# Shaping a nanobody against a bacterial rhamnosyltransferase

The starting design is a 114-residue nanobody that sits against several helices and neighbouring loops of a bacterial alpha-L-Rha alpha-1,3-L-rhamnosyltransferase. All structures and binding effects here are computed, and none is measured.

Target sequence: MISVCIATYNGAKYIEKQLASILSQLSPCDEIVISDDGSKDETISIVESLCDARFKIYKNTGKHGVVPNFENALSKAKGDIIFFSDQDDIWAGNKIKVMLKELQNADLVVHDALIMDKDDNISNVNYYSLRKPHSGYWKNLMRNCFVGSCLAFKKRMLPYVFPFPKHILWHDMWIGLVVSRKGKVKFIDDKLLYYRRHGDNASATGEKSTFSRWMQLKYRLQMLFYSILR

Starting nanobody: QVQLVETGGGLVQPGGSLRLSCTASGFTGKIDFATWYRQAPGKQRELVAVIYAKLGLENYTDSVRGRFTISRDNTKNMVYLQMNSLKPEDTAVYYCNVYGSRSWGQGTQVTVSS

Modelled complex:
């Protein structure tokens, strides 16, 4: 059984394409767990109009933001394998098949992506060429390579991962670091996601680090402190 | 504004074939992203096939993979579902959807019985 956790907020423009790329790969017993952070557009009405029994739709009534919203979705997930998804990407048609195979011998798997623009034009640039992957707790503490939309992990890791520590900046870095300590992490070269880049993310994905050196130190010390206590 | 009309359904014996057609009247531009859904009596609607021609993506739910083929023809504003090796489990009303239409047609009934 697979759970796909999706955090939504005002995603009406892209959500239908995202969901179609996921639904076509799921079995009848799998679920899509949607946590909505108070969308004011047609996001939820679009999801409901599809009338697919695999949707489990929840409102995020707690703290707002990407991290708490994904935590809310994760809290509802019942699958043996957990995937995360943004609302505005597209899954490659073999993503589930490849990831399930790789998860036979790992607790968390991370894959590559192709960069796509707001109009679905695919570039020749893959994500790993922009951010070369590496495994290992200490390497990823210093330079994070975990991407939530490119990972899946086993439910047996959930007692270590959930709940998220309060005020962490990135849930995907958190999950990756914890599993690096408590399980087996594998990075694969397969390009299983079309990662959409649009104006809301400043178009320079990961290139425009605006964090001060103090912020960079602070979040690393925070991750170190919380992850060793798990 | 966009009206979707599905045709080509009918009664067929197991192992037979049908070709469903969907006309997207009022749709402007290319039909680049389209889906087929089906709904059996007393059940919820389920995705059957998806095409996103810009990305070269075609995908199918496991129960129809290798038997069904989705395609489109932009010169006629049409989407197709070729259904081969039909099984009784394929009995349903079939609906097309074209990205951006925000509407559903009445569907076309496919019945597979011996």
């Amino acid at each position: 059984m697979i759970s796909v956790c999706i955090a939504t907020y005002n995603g009406a423009k892209y959500i239908e394409k995202q969901l179609a790329s996921i639904l076509s790969q799921l079995s009848p017993c799998d679920e899509i767990v949607i946590s909505d952070d108070g969308s004011k557009d047609e996001t939820i009405s679009i999801v409901e109009s599809l009338c697919d029994a695999r949707f489990k739709i929840y409102k995020n009534t707690g703290k707002h933001g990407v991290v708490p919203n994904f935590e809310n979705a994760l809290s509802k997930a019942k699958g043996d394998i957990i995937f995360f998804s943004d609302q505005d990407d597209i899954w490659a048609g073999n993503k589930i098949k490849v990831m399930l195979k790789e998860l036979q011998n790992a607790d968390l798997v991370v894959h590559d992506a192709l960069i796509m623009d707001k109009d679905d034009n695919i570039s020749n640039v893959n994500y790993y060429s922009l951010r070369k992957p590496h495994s290992g707790y200490w390497k990823n503490l210093m330079r994070n390579c975990f991407v939530g939309s490119c990972l899946a992990f086993k439910k047996r890791m959930l007692p270590y991962v959930f709940p998220f520590p309060k005020h962490i900046l990135w849930h995907d870095m958190w999950i990756g670091l914890v599993v690096s300590r408590k399980g087996k992490v594998k990075f694969i070269d397969d390009k299983l996601l079309y990662y959409r880049r649009h104006g809301d993310n400043a178009s320079a994905t990961g290139e425009k680090s605006t964090f001060s050196r103090w912020m960079q130190l602070k979040y690393r010390l925070q991750m170190l402190f919380y992850s060793i206590l798990r | 504004q966009v009206q979707l009309v599905e045709t080509g359904g009918g009664l067929v014996q197991p192992g037979g074939s049908l070709r469903l057609s969907c006309t997207a009247s009022g749709f402007t531009g290319k039909i680049d992203f389209a889906t087929w859904y089906r709904q059996a009596p007393g059940k919820q609607r389920e995705l059957v096939a998806v095409i996103y021609a810009k990305l070269g993506l075609e995908n199918y739910t496991d129960s129809v993979r290798g038997r069904f083929t989705i395609s489109r023809d932009n010169t006629k504003n049409m989407v197709y579902l070729q259904m081969n090796s039909l099984k009784p489990e394929d009995t349903a009303v079939y609906y097309c959807n074209v990205y951006g239409s925000r509407s559903w047609g009445q569907g076309t009934q496919v019945t597979v019985s011996s």

Numbering runs sequentially along each chain, not by an antibody scheme. The binder's CDR1 and CDR2 meet the target's Lys17–Ser24 helix, with CDR2 also reaching Ile90 and Asp119–Ile122. Framework residues rest on target Leu23, Ser24 and Leu50, while CDR3's Arg102 forms a salt bridge with target Glu42.

Each round tests substitutions in the binder against the baseline, the best design so far.

## Round 1

Problem: Phe33 in CDR1 lies against target Lys17 and Ala20. Thr35 grazes that alanine, and Val50 in CDR2 grazes both it and target Ser24. What does Phe33Leu + Thr35Ala + Val50Tyr do?

Solution: Predicted binding is weaker, and the baseline stays. No reliable placement emerges. Losing the ring at 33 or crowding the helix at 50 could be responsible.

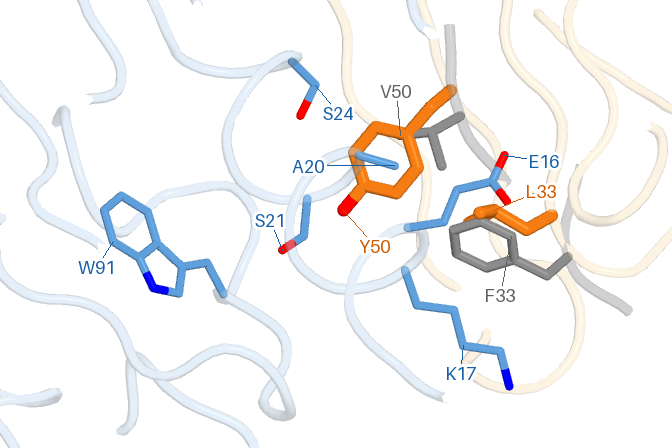
Phe33Leu and Val50Tyr near target Lys17, Ala20 and Ser24, with old side chains gray, new ones orange and target residues blue. The close-ups each come from a single predicted structure, whose polar contacts are dashed; only those that persist from model to model count as bonds in the text.

## Round 2

Problem: Lys30 in CDR1 has no lasting contact with the target. Does Lys30Arg matter?

Solution: It is predicted to impair binding and is dropped. The binding arrangement becomes uncertain although the positive charge is preserved, a result the contacts do not explain.

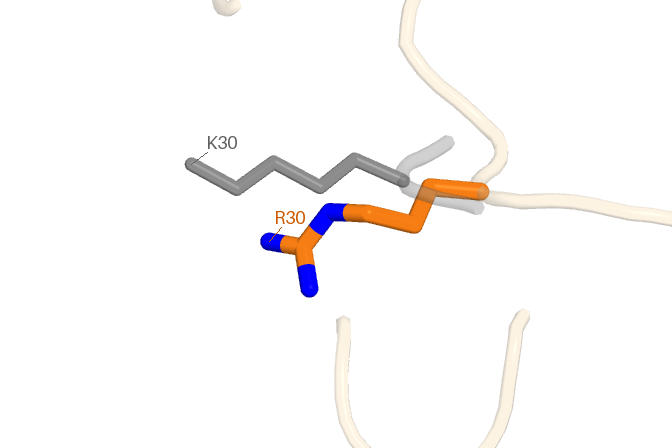
Lys30Arg, with no target residue close enough to draw.

## Round 3

Problem: Tyr52 in CDR2 hydrogen-bonds to target Lys17 and Asp120 and touches Ile90. Tyr99 in CDR3 meets the target's Lys17 and Lys13 backbone, and Val50 skims the helix. How does Val50Ser + Tyr52Lys + Tyr99Thr fare?

Solution: The modelled interaction gets weaker, so the baseline holds. The nanobody has no dependable position. Lysine at 52 may be repelled by target Lys17, but no substitution is isolated.

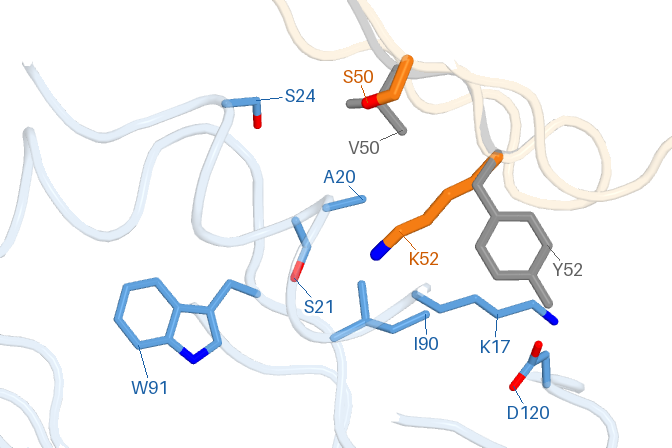
Tyr52Lys and Val50Ser laid onto the baseline pose, near target Lys17, Ala20, Ile90 and Asp120.

## Round 4

Problem: In CDR2, Ala53 makes no steady contact, while Leu55 nestles among target Ile90, Met116, Ile122 and Tyr194. Tyr99 still meets target Lys13 and Lys17. What follows from Ala53Val + Leu55Ile + Tyr99Ser?

Solution: The combination is predicted to stabilize the complex and becomes the baseline. Ile55 keeps the hydrophobic patch except for Met116, Val53 makes no steady contact, and Ser99 only brushes target Lys17. Binder Arg45 gains a hydrogen bond to the target's Ser49 backbone, and binder Leu57 settles against target Ser21. The interface may seat better overall, though no single substitution can take the credit.

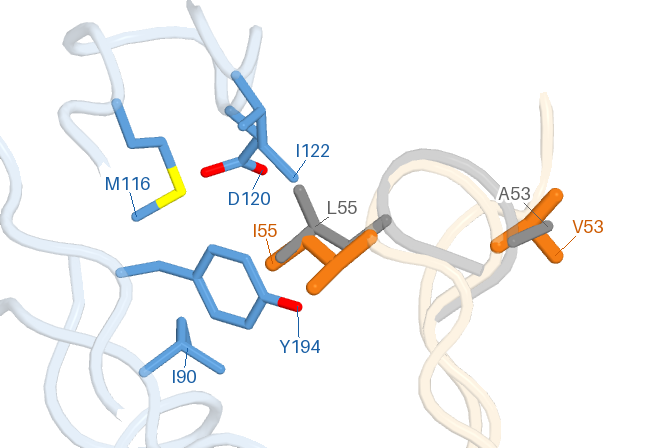
Leu55Ile and Ala53Val, with target Ile90, Met116, Ile122 and Tyr194.

## Round 5

Problem: Glu58 in CDR2 has no consistent partner on the target. What comes of shortening it with Glu58Asp?

Solution: The substitution is predicted to be harmless but no help, and is not kept. Asp58 also lacks a partner. Binder Arg45 loses its hydrogen bond to target Ser49, which suggests that bond contributes little.

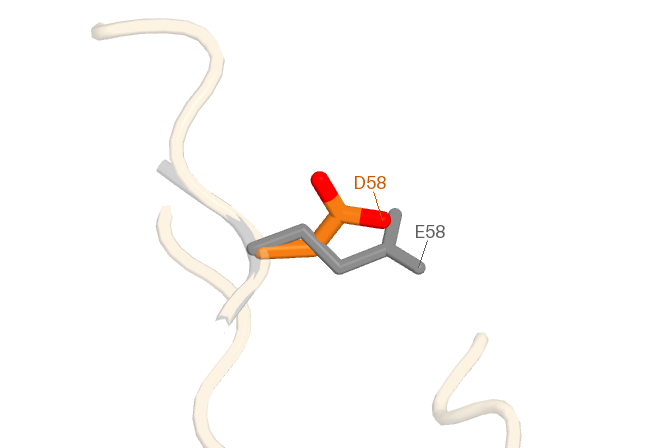
Glu58Asp, with no target residue within drawing range.

## Round 6

Problem: Within CDR2, Tyr52 contacts target Lys17, Ile90 and Asp120, Ile55 occupies the hydrophobic patch, and Leu57 touches target Ser21. What is the effect of Tyr52Arg + Ile55Asn + Leu57Met?

Solution: It is predicted to destabilize the complex severely and is discarded. No trustworthy pose remains. Polar asparagine probably suits the patch poorly, and arginine lacks tyrosine's aromatic ring.

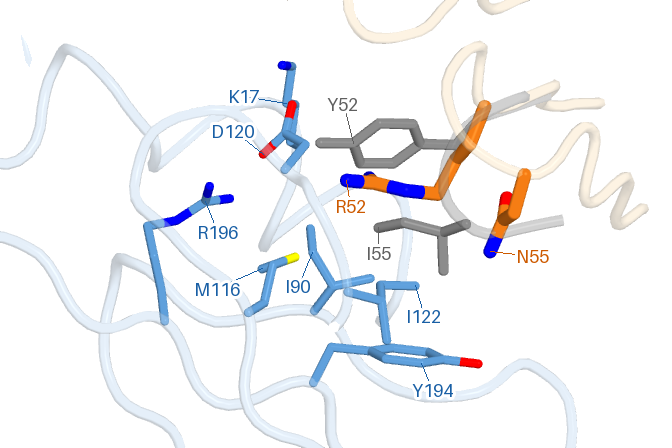
Tyr52Arg and Ile55Asn overlaid on the baseline pose, near target Lys17, Ile90, Ile122 and Tyr194.

## Round 7

Problem: Asn59 in CDR2 touches target Ser24 and hydrogen-bonds to the Gly93 backbone. Val50 skims the helix, and Tyr52 spans target Lys17, Ile90 and Asp120. How does Val50Ile + Tyr52Glu + Asn59Tyr compare?

Solution: Predicted binding is much weaker, leaving the baseline in place. The docking is unresolved. Glutamate may clash electrostatically with target Asp120, and a ring at 59 may be too bulky.

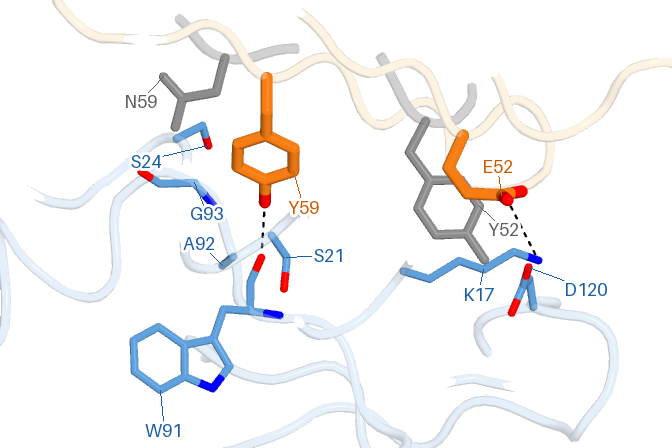
Asn59Tyr and Tyr52Glu, with target Lys17, Ser24, Gly93 and Asp120.

## Round 8

Problem: Asp32 in CDR1 sits near the like-charged target Asp120, to which Tyr52 hydrogen-bonds. Asn59 meets target Ser24 and Gly93. What happens with Asp32Gly + Tyr52Ser + Asn59Phe?

Solution: The set is predicted to be very harmful and is left behind. It yields no convincing placement. Any relief of charge repulsion is probably outweighed by lost packing at 52, lost hydrogen bonding at 59, or glycine's added flexibility.

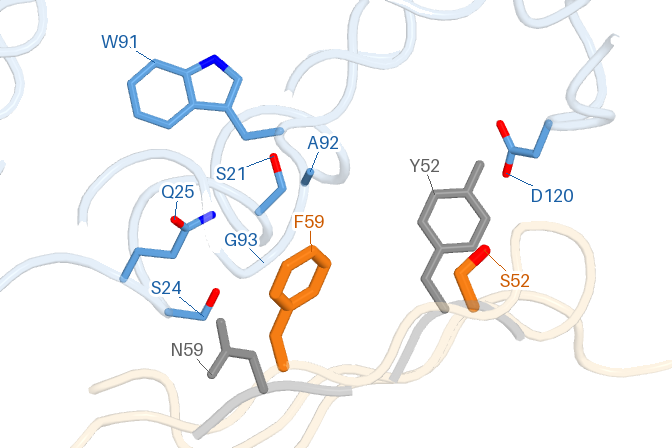
Asn59Phe and Tyr52Ser, with target Ser21, Ser24, Gly93 and Asp120.

## Round 9

Problem: Phe33 rests on target Lys17 and Ala20. What does adding a hydroxyl through Phe33Tyr change?

Solution: It is predicted to improve binding greatly, and this design becomes the baseline. Tyr33 keeps the same partners, but its neighbours rearrange. Val50 closes onto target Ala20, and Tyr52 trades target Asp120 for hydrogen bonds to the backbone of Lys17 and Ser21. Leu57 leaves that serine. The gain plausibly comes from a snugger fit along the helix, since the new hydroxyl shows no hydrogen bond to the target.

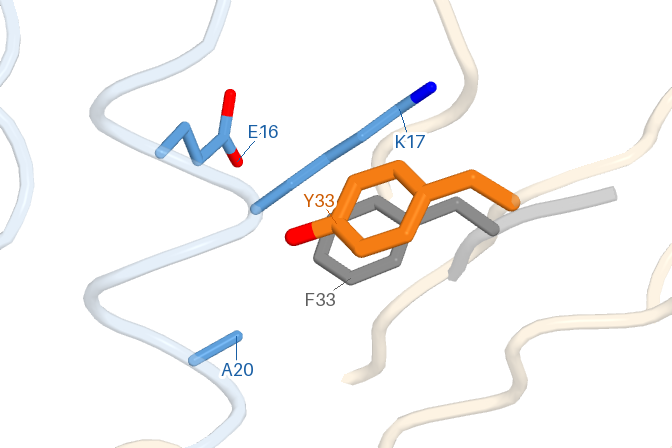
Phe33Tyr beside target Glu16, Lys17 and Ala20.

## Round 10

Problem: Leu57 now grazes target Ile90, Trp91 and Gly93, while Asn97 and Ser101 in CDR3 brush target Glu16. Where does Leu57Asn + Asn97Tyr + Ser101Tyr lead?

Solution: The modelled interaction gets far weaker, and the baseline stands. Asn57 touches the target only lightly and Tyr101 has no steady contact. Tyr97 and Tyr33 both press on target Glu16, with Tyr33 hydrogen-bonding to it, but Val50 loses its packing on target Ala20. The new contacts may come at the expense of the fit along the helix.

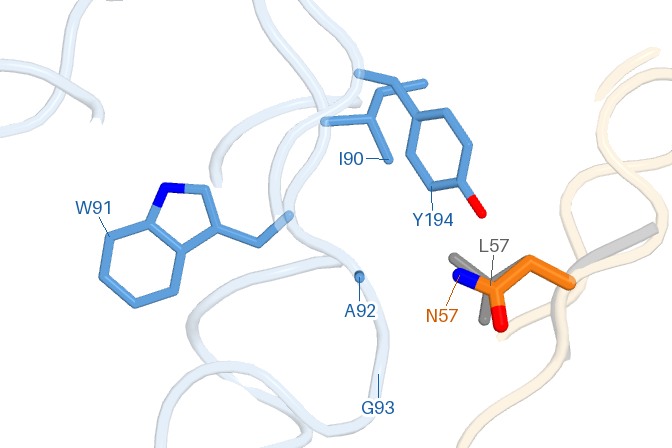
Leu57Asn near target Ile90, Trp91, Gly93 and Tyr194.

## Round 11

Problem: Tyr33 covers target Lys17 and Ala20, Val50 shares that alanine, and Leu57 lightly touches the target around Trp91. What results from Tyr33Arg + Val50Phe + Leu57Val?

Solution: The trio is predicted to impair binding sharply and is not adopted. Its position on the target is uncertain. Arginine brings positive charge near target Lys17, and phenylalanine may overfill the space above Ala20.

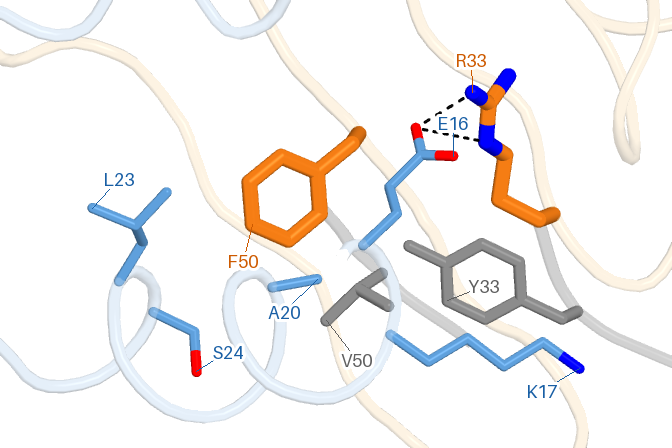
Tyr33Arg and Val50Phe, with target Lys17, Ala20 and Ser24.

## Round 12

Problem: Tyr52 lies against target Lys17, Ser21 and Ile90, hydrogen-bonding to the helix backbone. How does Tyr52His perform?

Solution: Predicted binding is far weaker, so tyrosine stays. The nanobody shifts, His52 merely grazes target Ile90, and both Tyr33 and Val50 lose their packing on target Ala20. Histidine likely lacks the reach to make tyrosine's hydrogen bonds, which appear to hold neighbouring contacts in place.

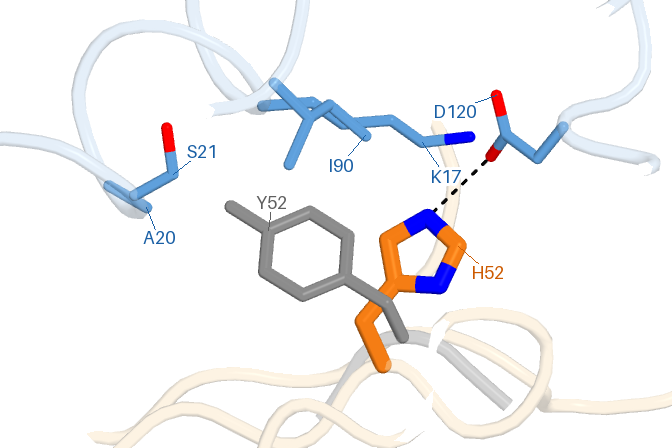
Tyr52His near target Lys17, Ser21 and Ile90.

## Round 13

Problem: Ile55 sits among target Ile90, Ile122 and Tyr194. What does Ile55Tyr do there?

Solution: It is predicted to destabilize the complex markedly, and isoleucine is retained. No well-defined pose survives. The patch accommodates leucine or isoleucine, so a long, rigid ring with a polar tip is probably the wrong shape.

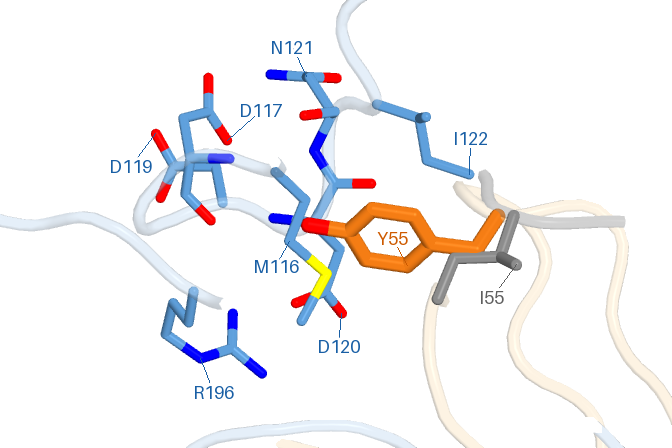
Ile55Tyr superimposed on the baseline pose, near target Met116, Asp120, Ile122 and Arg196.

## Round 14

Problem: Tyr52 bonds to the helix backbone, Ile55 fills the hydrophobic patch, and Arg102 pairs with target Glu42. What about Tyr52Arg + Ile55Trp + Arg102His?

Solution: The combination is predicted to be highly harmful and is set aside. No credible arrangement emerges. It removes tyrosine's hydroxyl, adds bulk at 55 and probably forfeits the salt bridge, any of which could contribute.

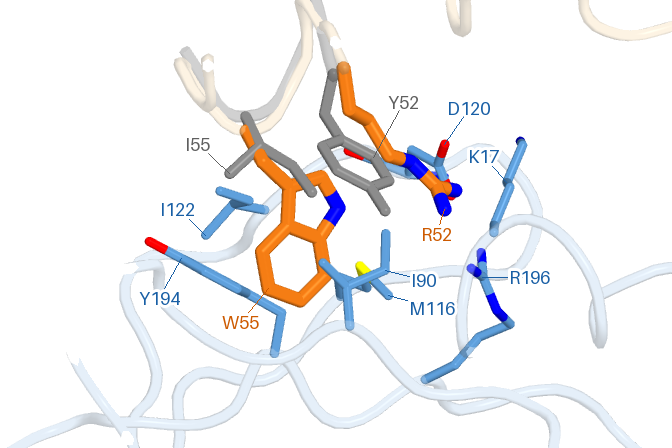
Ile55Trp and Tyr52Arg placed on the baseline pose, near target Lys17, Ile90, Ile122 and Tyr194.

## What this target wants

The best design comes from round 9 and carries Phe33Tyr + Ala53Val + Leu55Ile + Tyr99Ser. Its predicted binding is much stronger than the starting design's, and its interface is modelled with confidence.

Final nanobody: QVQLVETGGGLVQPGGSLRLSCTASGFTGKIDYATWYRQAPGKQRELVAVIYVKIGLENYTDSVRGRFTISRDNTKNMVYLQMNSLKPEDTAVYYCNVSGSRSWGQGTQVTVSS

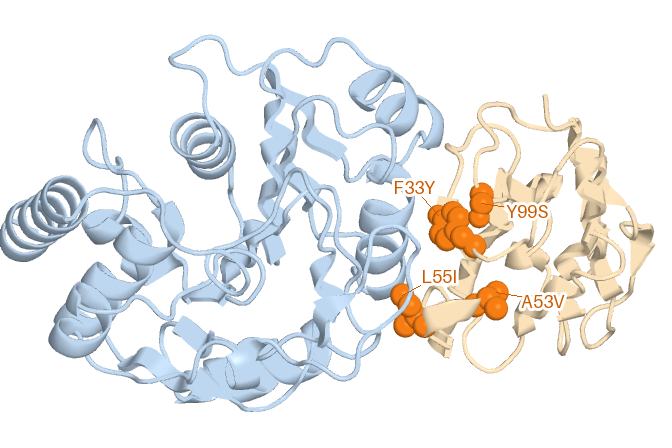
The final complex, with the target pale blue, the binder pale orange and side chains that differ from the start as orange spheres.

The predictions favor a close fit along the target's Lys17–Ser24 helix, with tyrosine at binder position 33 over Lys17 and Ala20, and tyrosine at 52 hydrogen-bonding to the backbone. They also favor a branched aliphatic residue at 55, against target Ile90, Ile122 and Tyr194. Compact Val50 and Asn59 complete the fit, though their replacements appear only in combinations.

The best model also retains binder Tyr37 and Trp104 on target Leu50, binder Leu47 on the helix, and binder Arg102 paired with target Glu42. The binder's Gln44 and Lys54 hydrogen-bond to the target backbone at Ala53 and Asp119, respectively.

The predictions argue against replacing Tyr52, putting a large ring at 55 or swapping Lys30 for arginine. More tentatively, they disfavor rings at 50 and 59, non-aromatic residues at 33, and extra contacts with target Glu16 that cost the packing on Ala20.